# Nanobody edits at the strand face of a DUF4279 protein

The target is a DUF4279 domain-containing protein from Cystobacterineae, possibly represented here by one domain. The site spans several β-strands, where acidic and hydrophobic side chains lie close together, along with a short helix and adjoining loops.

Target sequence: MTHFLNIDLELRGTTGVRELVQALEPSMLVLRVTDTEASLEHREQPQSVEEGLHWLVQVVENLPAEARRHWDACEARTMDVGIQADSQPLATLFPVSRDAMAALLRIGAELLFTVYAPITDRPTRFDGKGA

Starting nanobody (VHH): QVQLQESGGGLVQAGGSLRLSCAASGSTFSFLIDGWYRQAPGKEREFVAAILKHGYAVYADSVKGRFTISRDNAKNTVYLQMNSLKPEDTAVYYCAVVDRDDGLKTYWGQGTQVTVSS

In silico complex, binder last:
């Protein structure tokens, strides 16, 4: 069935990324971090896109002032929503409320949806281009 | 450009185990999907397993419960642990990645032979 996976918080910046990640770590699982990029998830699994977005905004809004300056200085701040698609049901809804959209704007975050195609047991026809 | 190198293939008796590795030549930060596919002689390439950026692992029905995919981000390496191997698992195994930063292009490794004798 088509379903919501999780939200990855994706960060890119020139300075302060590691300091920001340190401040986020009490609330976030750190998936990857470099001097200029980071990927994190909330420590708890959200049950919906709406819930996950609100949790992540709350984490950012609760940052100490210095960490919030590092957040604001990022070149990119993205909420990457992962969805596994399937052939059923014929439609699946992932509502994002006005309140969640306003919350994203308050912290200067962008919303990205990554939708993974259905996995099938039937092979893709192989024309030789990938080998 | 991403380059992938498989290792760990070989000859094994039915019921045995092998672990395949796929090492990437550079940063894997932009990889959305790390996957394993296989192709037996005279057959089409088929999906085996994948691990998604969002941490979800997916398996073909024919390997569920026997194969496990995992990722080591520090080593830029994806593993396929293959247990309870059967002769029908005999194939060339390819790793593949989908790279977000290169137009969602799929990159393929060169392949590693797995042969399971009865």
């Amino acid at each position: 069935m088509t379903h919501f996976l999780n939200i990855d918080l994706e960060l890119r910046g020139t300075t302060g990324v590691r300091e920001l990640v340190q401040a986020l770590e009490p609330s976030m699982l750190v998936l990857r971090v470099t001097d200029t990029e980071a990927s994190l998830e909330h420590r708890e699994q959200p049950q919906s896109v709406e819930e996950g977005l609100h949790w992540l905004v709350q984490v950012v809004e609760n940052l100490p002032a210095e960490a919030r300056r590092h957040w604001d200085a990022c070149e990119a701040r993205t909420m990457d929503v992962g969805i596994q698609a399937d052939s059923q049901p014929l439609a699946t809804l992932f509502p994002v409320s006005r309140d969640a959209m306003a919350a994203l704007l308050r912290i200067g975050a962008e919303l990205l949806f990554t939708v993974y195609a259905p996995i099938t047991d039937r092979p893709t026809r192989f024309d030789g281009k990938g080998a | 450009q991403v380059q992938l190198q498989e290792s760990g293939g070989g000859l094994v008796q039915a019921g045995g185990s092998l672990r395949l590795s796929c090492a990437a030549s550079g940063s894997t930060f932009s990889f959305l999907i790390d996957g394993w596919y296989r192709q037996a002689p005279g057959k089409e390439r088929e999906f085996v397993a994948a691990i998604l950026k969002h941490g979800y692992a997916v398996y073909a029905d024919s390997v569920k419960g026997r194969f496990t995919i995992s990722r080591d981000n520090a080593k830029n390496t994806v593993y396929l642990q293959m247990n309870s191997l059967k002769p029908e698992d005999t194939a060339v195994y390819y790793c593949a990645v989908v790279d977000r930063d290169d137009g969602l292009k799929t990159y393929w490794g060169q392949g590693t032979q797995v042969t399971v004798s009865s």

All structures and binding outcomes here are computed from modelled complexes, not measured. Numbering runs sequentially along each chain rather than by an antibody scheme. Edits are always in the binder, and each variant is built on and compared with the working design, the best so far.

## CDR2 and the central strands

The first variant combines L52→M and Y56→V in CDR2, where L52 rests on target Y116 and Y56 on target H3 and L5. With these edits, affinity will probably stay put. M52 keeps target Y116 and reaches I119, while V56 retains only target L5. The aromatic ring at 56 seems dispensable, although opposing effects could cancel. The starting design is retained.

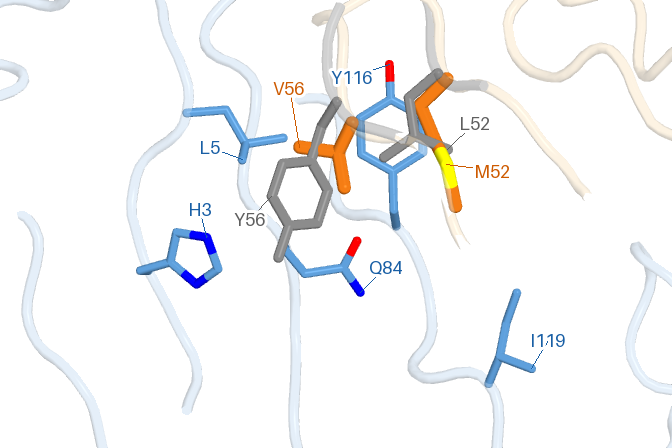
L52→M and Y56→V near target H3, L5, Y116 and I119, with old side chains gray, new ones orange and target residues blue. These views use one predicted model apiece and draw its polar contacts as dashes; some don't hold up in repeat predictions, and the text doesn't count them.

Next come T28→N and L32→F in CDR1, with K53→Y in CDR2. T28 hydrogen-bonds to target R32, L32 touches target T114, and K53 forms salt bridges with target D8 and E10. The set seems highly unfavorable to predicted binding and is dropped. No reliable binding geometry emerges. Losing the positive charge beside the acidic pair is a plausible cause, though not an isolated one.

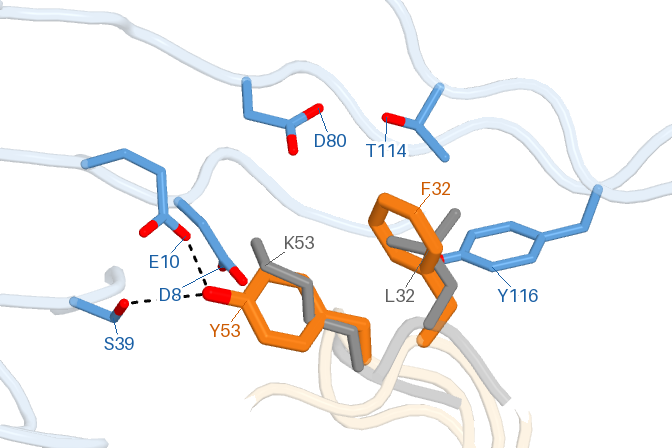
K53→Y and L32→F near target D8, E10, T114 and Y116.

L32→M, K53→V and Y56→W alter the residues meeting target T114, the D8/E10 pair and H3/L5, respectively. Carrying them, the binder forms a far weaker modelled interaction, and they are discarded. Its placement is again uncertain. Both poorly placed variants change positions 32 and 53, and valine, like tyrosine, cannot form the salt bridges.

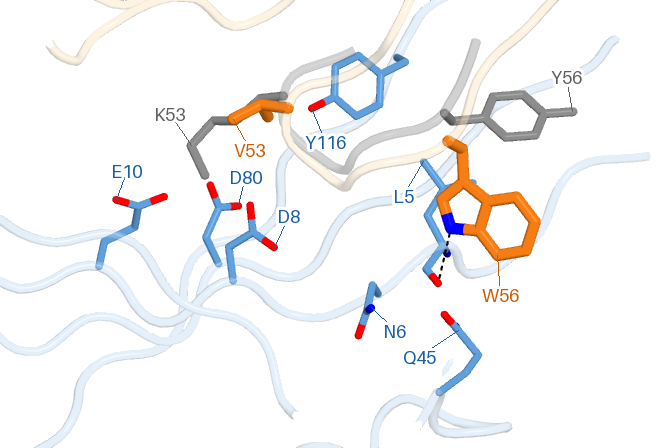
K53→V and Y56→W near target L5, D8, E10 and Y116.

Y56→G alone removes the ring lying against target H3 and L5. All told, this variant is predicted to bind more strongly, and it becomes the working design. G56 has no persistent contact, but binder H54 gains packing and a hydrogen bond with target D80 while losing its bond to the target G82 backbone. Less bulk, or glycine's backbone freedom, may let the loop seat H54 better.

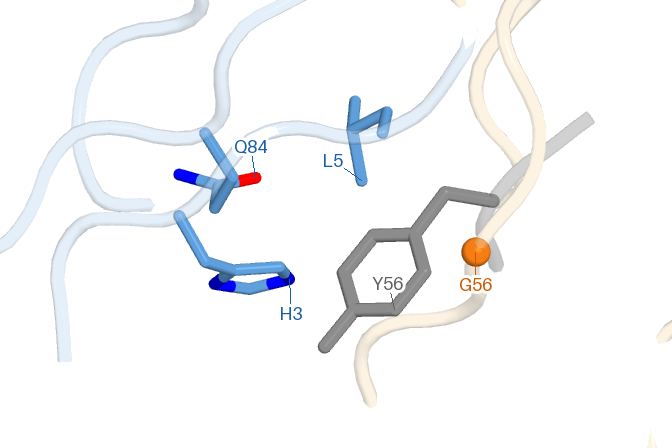
Y56→G near target H3, L5 and Q84.

## CDR3 and the flanks of CDR2

R100→E reverses the charge of a CDR3 residue that only grazes target E10 and D80. It appears to have no effect on predicted binding and is not kept. E100 lies near those same acids, and some CDR1 contacts lapse. The position may be too peripheral for the repulsion to matter.

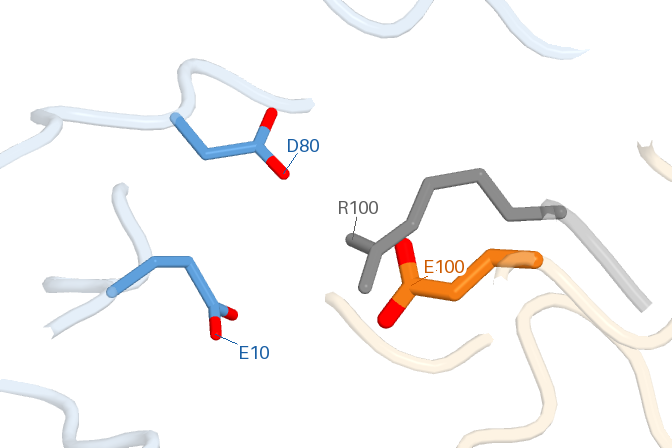
R100→E near target E10 and D80.

L52→D, V58→F and R100→S follow. L52 lies against target Y116, V58 brushes target Q84 and I119, and R100 skirts the target's acids. This variant's affinity is estimated to be far below the working design's, so it is rejected. No dependable pose is found. Since position 100 tolerates charge reversal, suspicion falls on an aspartate against an aromatic ring or on excess bulk at 58.

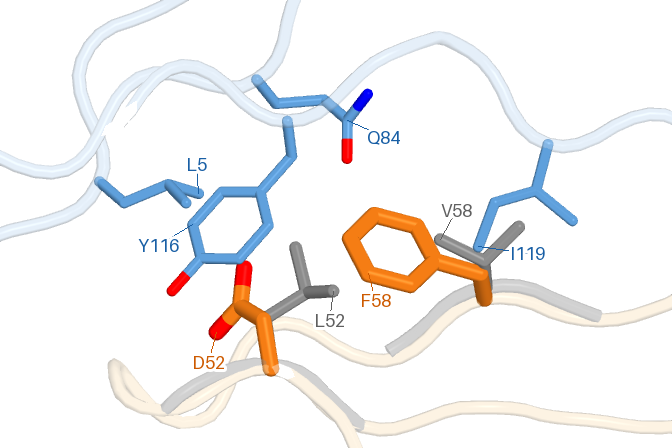
V58→F and L52→D, with the variant laid onto the earlier design's pose, near target Q84, Y116 and I119.

The same CDR2 positions, facing target Y116 and Q84/I119, receive L52→N and V58→N, alongside D102→E at a CDR3 residue with no lasting contact. With these edits, affinity will probably increase, and all are carried forward. N52 still meets target Y116, N58 hydrogen-bonds to target Q84 and leans on I119, and E102 stays free. Binder H54 recovers its bond to the target G82 backbone. Neutral amides may suit this partly polar edge, though no edit earns individual credit.

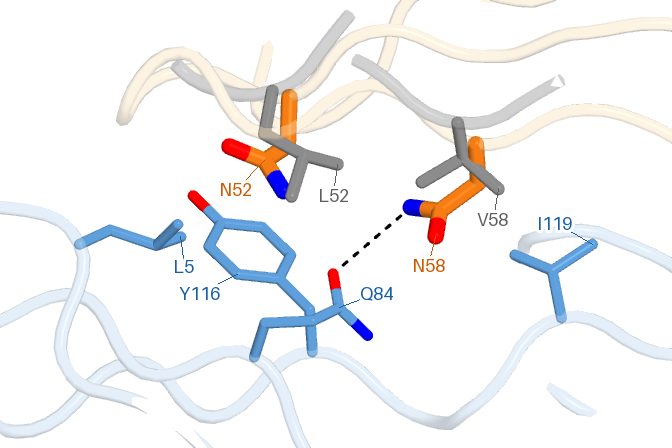
L52→N and V58→N near target Q84, Y116 and I119.

## CDR1 and its neighbors

S30→G trims a CDR1 residue with no regular target partner. The edit seems inconsequential for predicted binding and is left out. G30 likewise makes no contact, and a new salt bridge between binder R100 and target D80 brings no evident benefit.

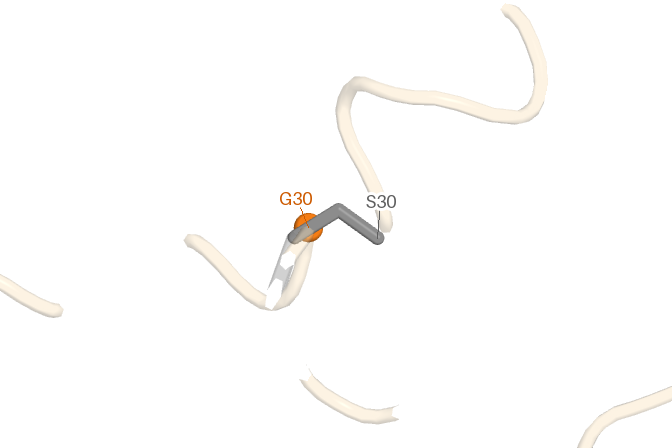
S30→G, with no target residue close enough to be drawn.

I33→A shortens a side chain resting on target Y116. Carrying it, the binder forms a weaker modelled interaction, so isoleucine stays. A33 no longer holds the ring, and although binder L32 now touches it, binder F29 loses target R32, E37 and A38. Isoleucine probably both covers the tyrosine and steadies CDR1.

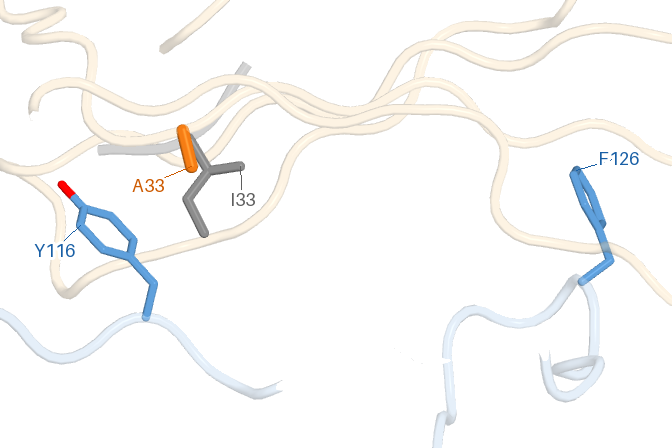
I33→A near target Y116 and F126.

F31→I replaces an aromatic residue that has no sustained target contact. All told, the variant is expected to bind no differently, and the working design stands. I31 only just reaches target R32, apparently too lightly to matter.

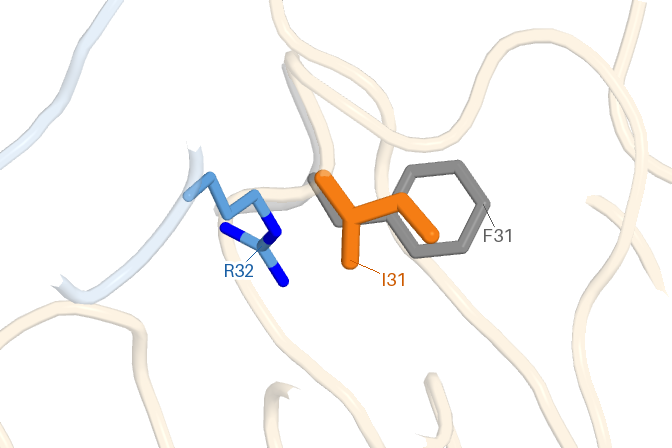
F31→I near target R32.

F31→I is then paired with A57→L in CDR2; neither original residue steadily engages the target. The pair appears to improve predicted binding and enters the working design. I31 makes a backbone hydrogen bond with target R32, and binder N73 meets target L31, while L57 has no stable contact. As F31→I alone is neutral, the gain presumably needs A57→L, perhaps through loop shape, but the contacts do not show how.

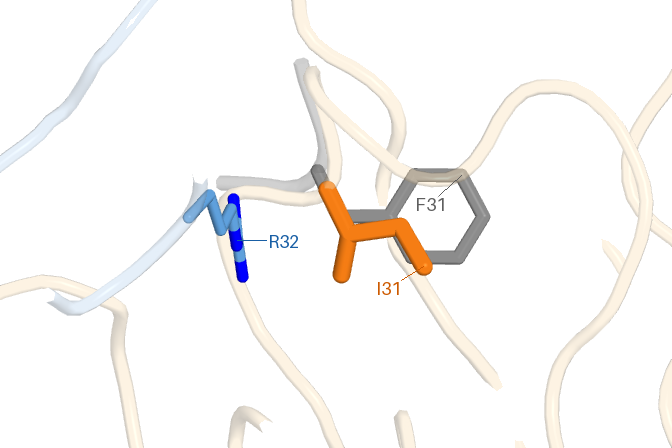
F31→I, from the paired variant, near target R32.

F29→H, K53→E and G56→M are tried together. F29 covers target R32, E37, A38 and S39 and has a backbone hydrogen bond with R32. K53 pairs with target D8 and E10 and bonds to S39, while G56 skims target L5. Affinity is estimated to be far lower than the working design's, and the set is dropped. The model cannot place the binder confidently. Glutamate facing the acidic pair should repel, though the other edits may contribute.

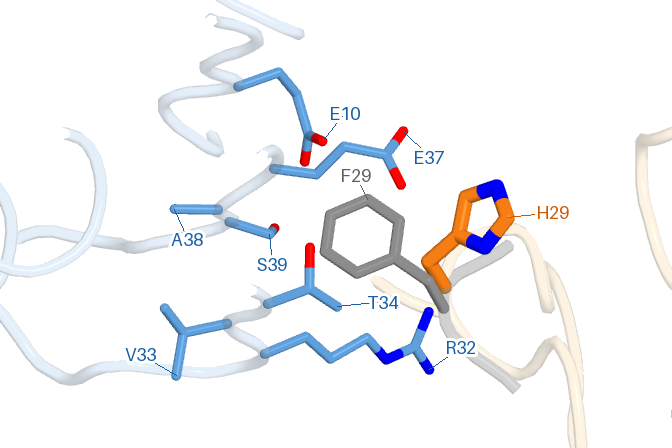
F29→H, with the variant laid onto the earlier design's pose, near target R32, E37, A38 and S39.

## The helix and the outer loops

N58→E changes a residue now resting on target I119, and L104→F changes a CDR3 residue without a steady partner. With both, affinity will probably increase, and they join the working design. E58 lies against target P118 and I119 and hydrogen-bonds to the I119 backbone, while F104 remains unengaged. Binder D61 also ceases to sit near the like-charged target D121. Glutamate may be capping an exposed amide at the start of the helix, although its effect is not separated from that of F104.

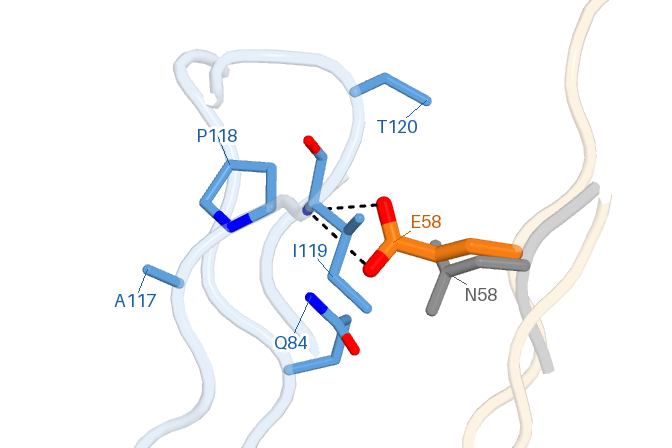
N58→E near target P118, I119 and T120.

F29→I and I33→V shrink the CDR1 residues that meet target R32/E37/A38 and Y116, respectively. The pair seems unfavorable to predicted binding and is not adopted. Both keep their packing partners, but the backbone bonds from binder positions 29 and 31 to target R32 disappear, while binder T28 gains one. Smaller side chains may seat the loop less well.

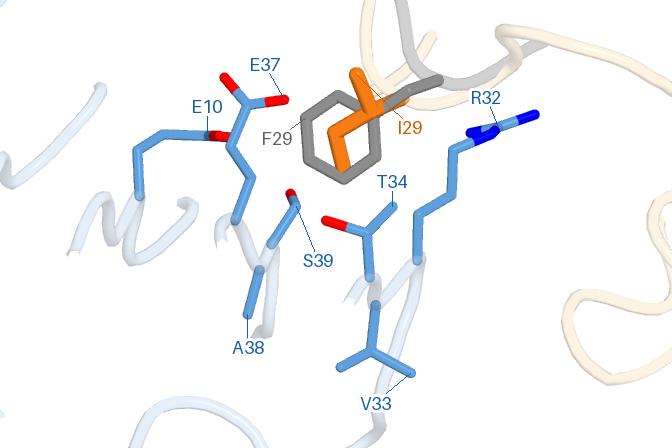
F29→I near target R32, E37, A38 and S39.

K105→S, T106→L and Y107→I rewrite the end of CDR3, where only T106 has a regular partner, target F126. Carrying these edits, the binder forms a weaker modelled interaction, so they are set aside. S105 and L106 merely graze target K129, and I107 stays clear. The lost F126 contact may matter, as may the loss of the backbone bonds from binder F29 and I31 to target R32.

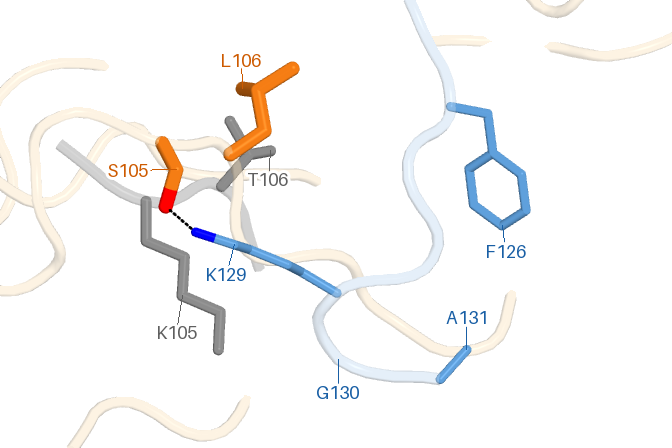
T106→L and K105→S near target F126 and K129.

## Around target Y116 and I119

K53→G is combined with Y59→Q. K53 engages target D8, E10, R32 and S39, whereas Y59 lightly touches target T120. All told, the variant is predicted to bind more weakly and is not kept. Q59 remains marginal, and G53 has only glancing contact with target D8 and Y116. The missing salt bridges are the likeliest cause, in keeping with every other replacement of this lysine.

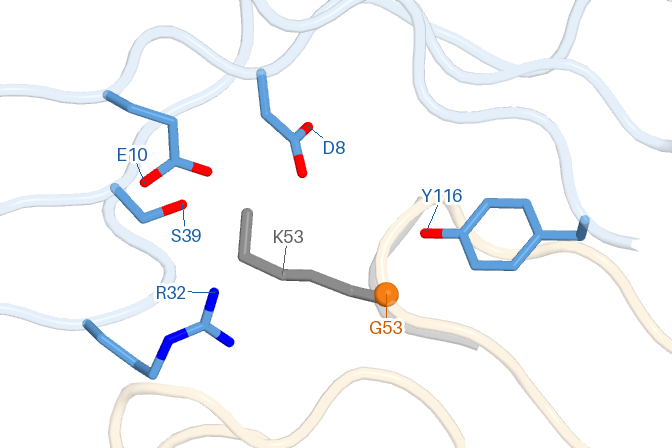
K53→G near target D8, E10, R32 and S39.

A50→F enlarges a CDR2 residue that scarcely reaches target I119. It appears to impair predicted binding severely, and alanine stays. F50 does press against target I119, but the pose shifts, separating binder L32 from target Y116 and binder I31 and K53 from target R32. The ring probably needs more room than the interface allows.

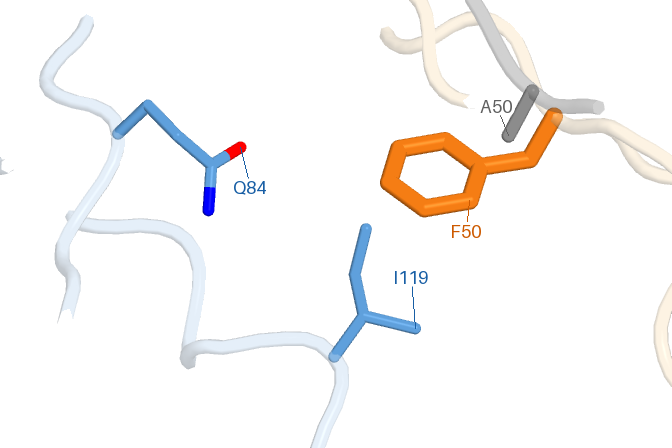
A50→F near target Q84 and I119.

L32→F alone enlarges a residue now lying on target Y116. Its affinity is estimated to be lower than the working design's, so leucine stays. F32 touches both target T114 and Y116, yet binder F29 and I31 lose their backbone bonds to target R32. The added bulk may displace CDR1.

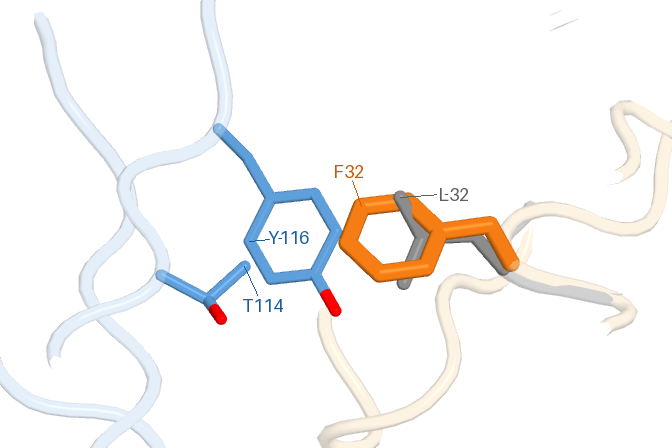
L32→F near target T114 and Y116.

## What the target wants

The best design carries F31→I, L52→N, Y56→G, A57→L, V58→E, D102→E and L104→F. It is predicted to bind far better than the start, with a confidently modelled interface.

Final sequence: QVQLQESGGGLVQAGGSLRLSCAASGSTFSILIDGWYRQAPGKEREFVAAINKHGGLEYADSVKGRFTISRDNAKNTVYLQMNSLKPEDTAVYYCAVVDRDEGFKTYWGQGTQVTVSS

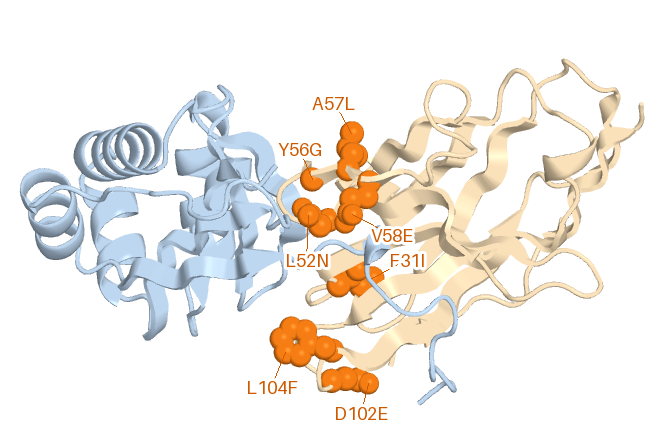
The whole final complex, with the target pale blue, the binder pale orange and side chains differing from the start as orange spheres.

The predictions favor a binder anchored by CDR2, with lysine at 53 against target D8 and E10. Binder H54, never varied, fits among target L5, D8, G82, T114 and Y116 and hydrogen-bonds to D80, G82 and Y116. Target Y116 is best served by aliphatic L32 and I33 and a neutral residue at 52, while target R32 takes packing from binder F29 and backbone bonds from F29 and I31. Toward the helix, the models favor glutamate at 58 and a small residue at 50, with binder F47 on target I119 and T120, and binder Y37 and T106 on target F126. Glycine suits 56, while 30 and 100 tolerate the single edits tried.

The predictions argue against removing the charge at 53, shrinking 33, or putting phenylalanine at 32 or 50, where extra local contact comes at the expense of the hold on target R32.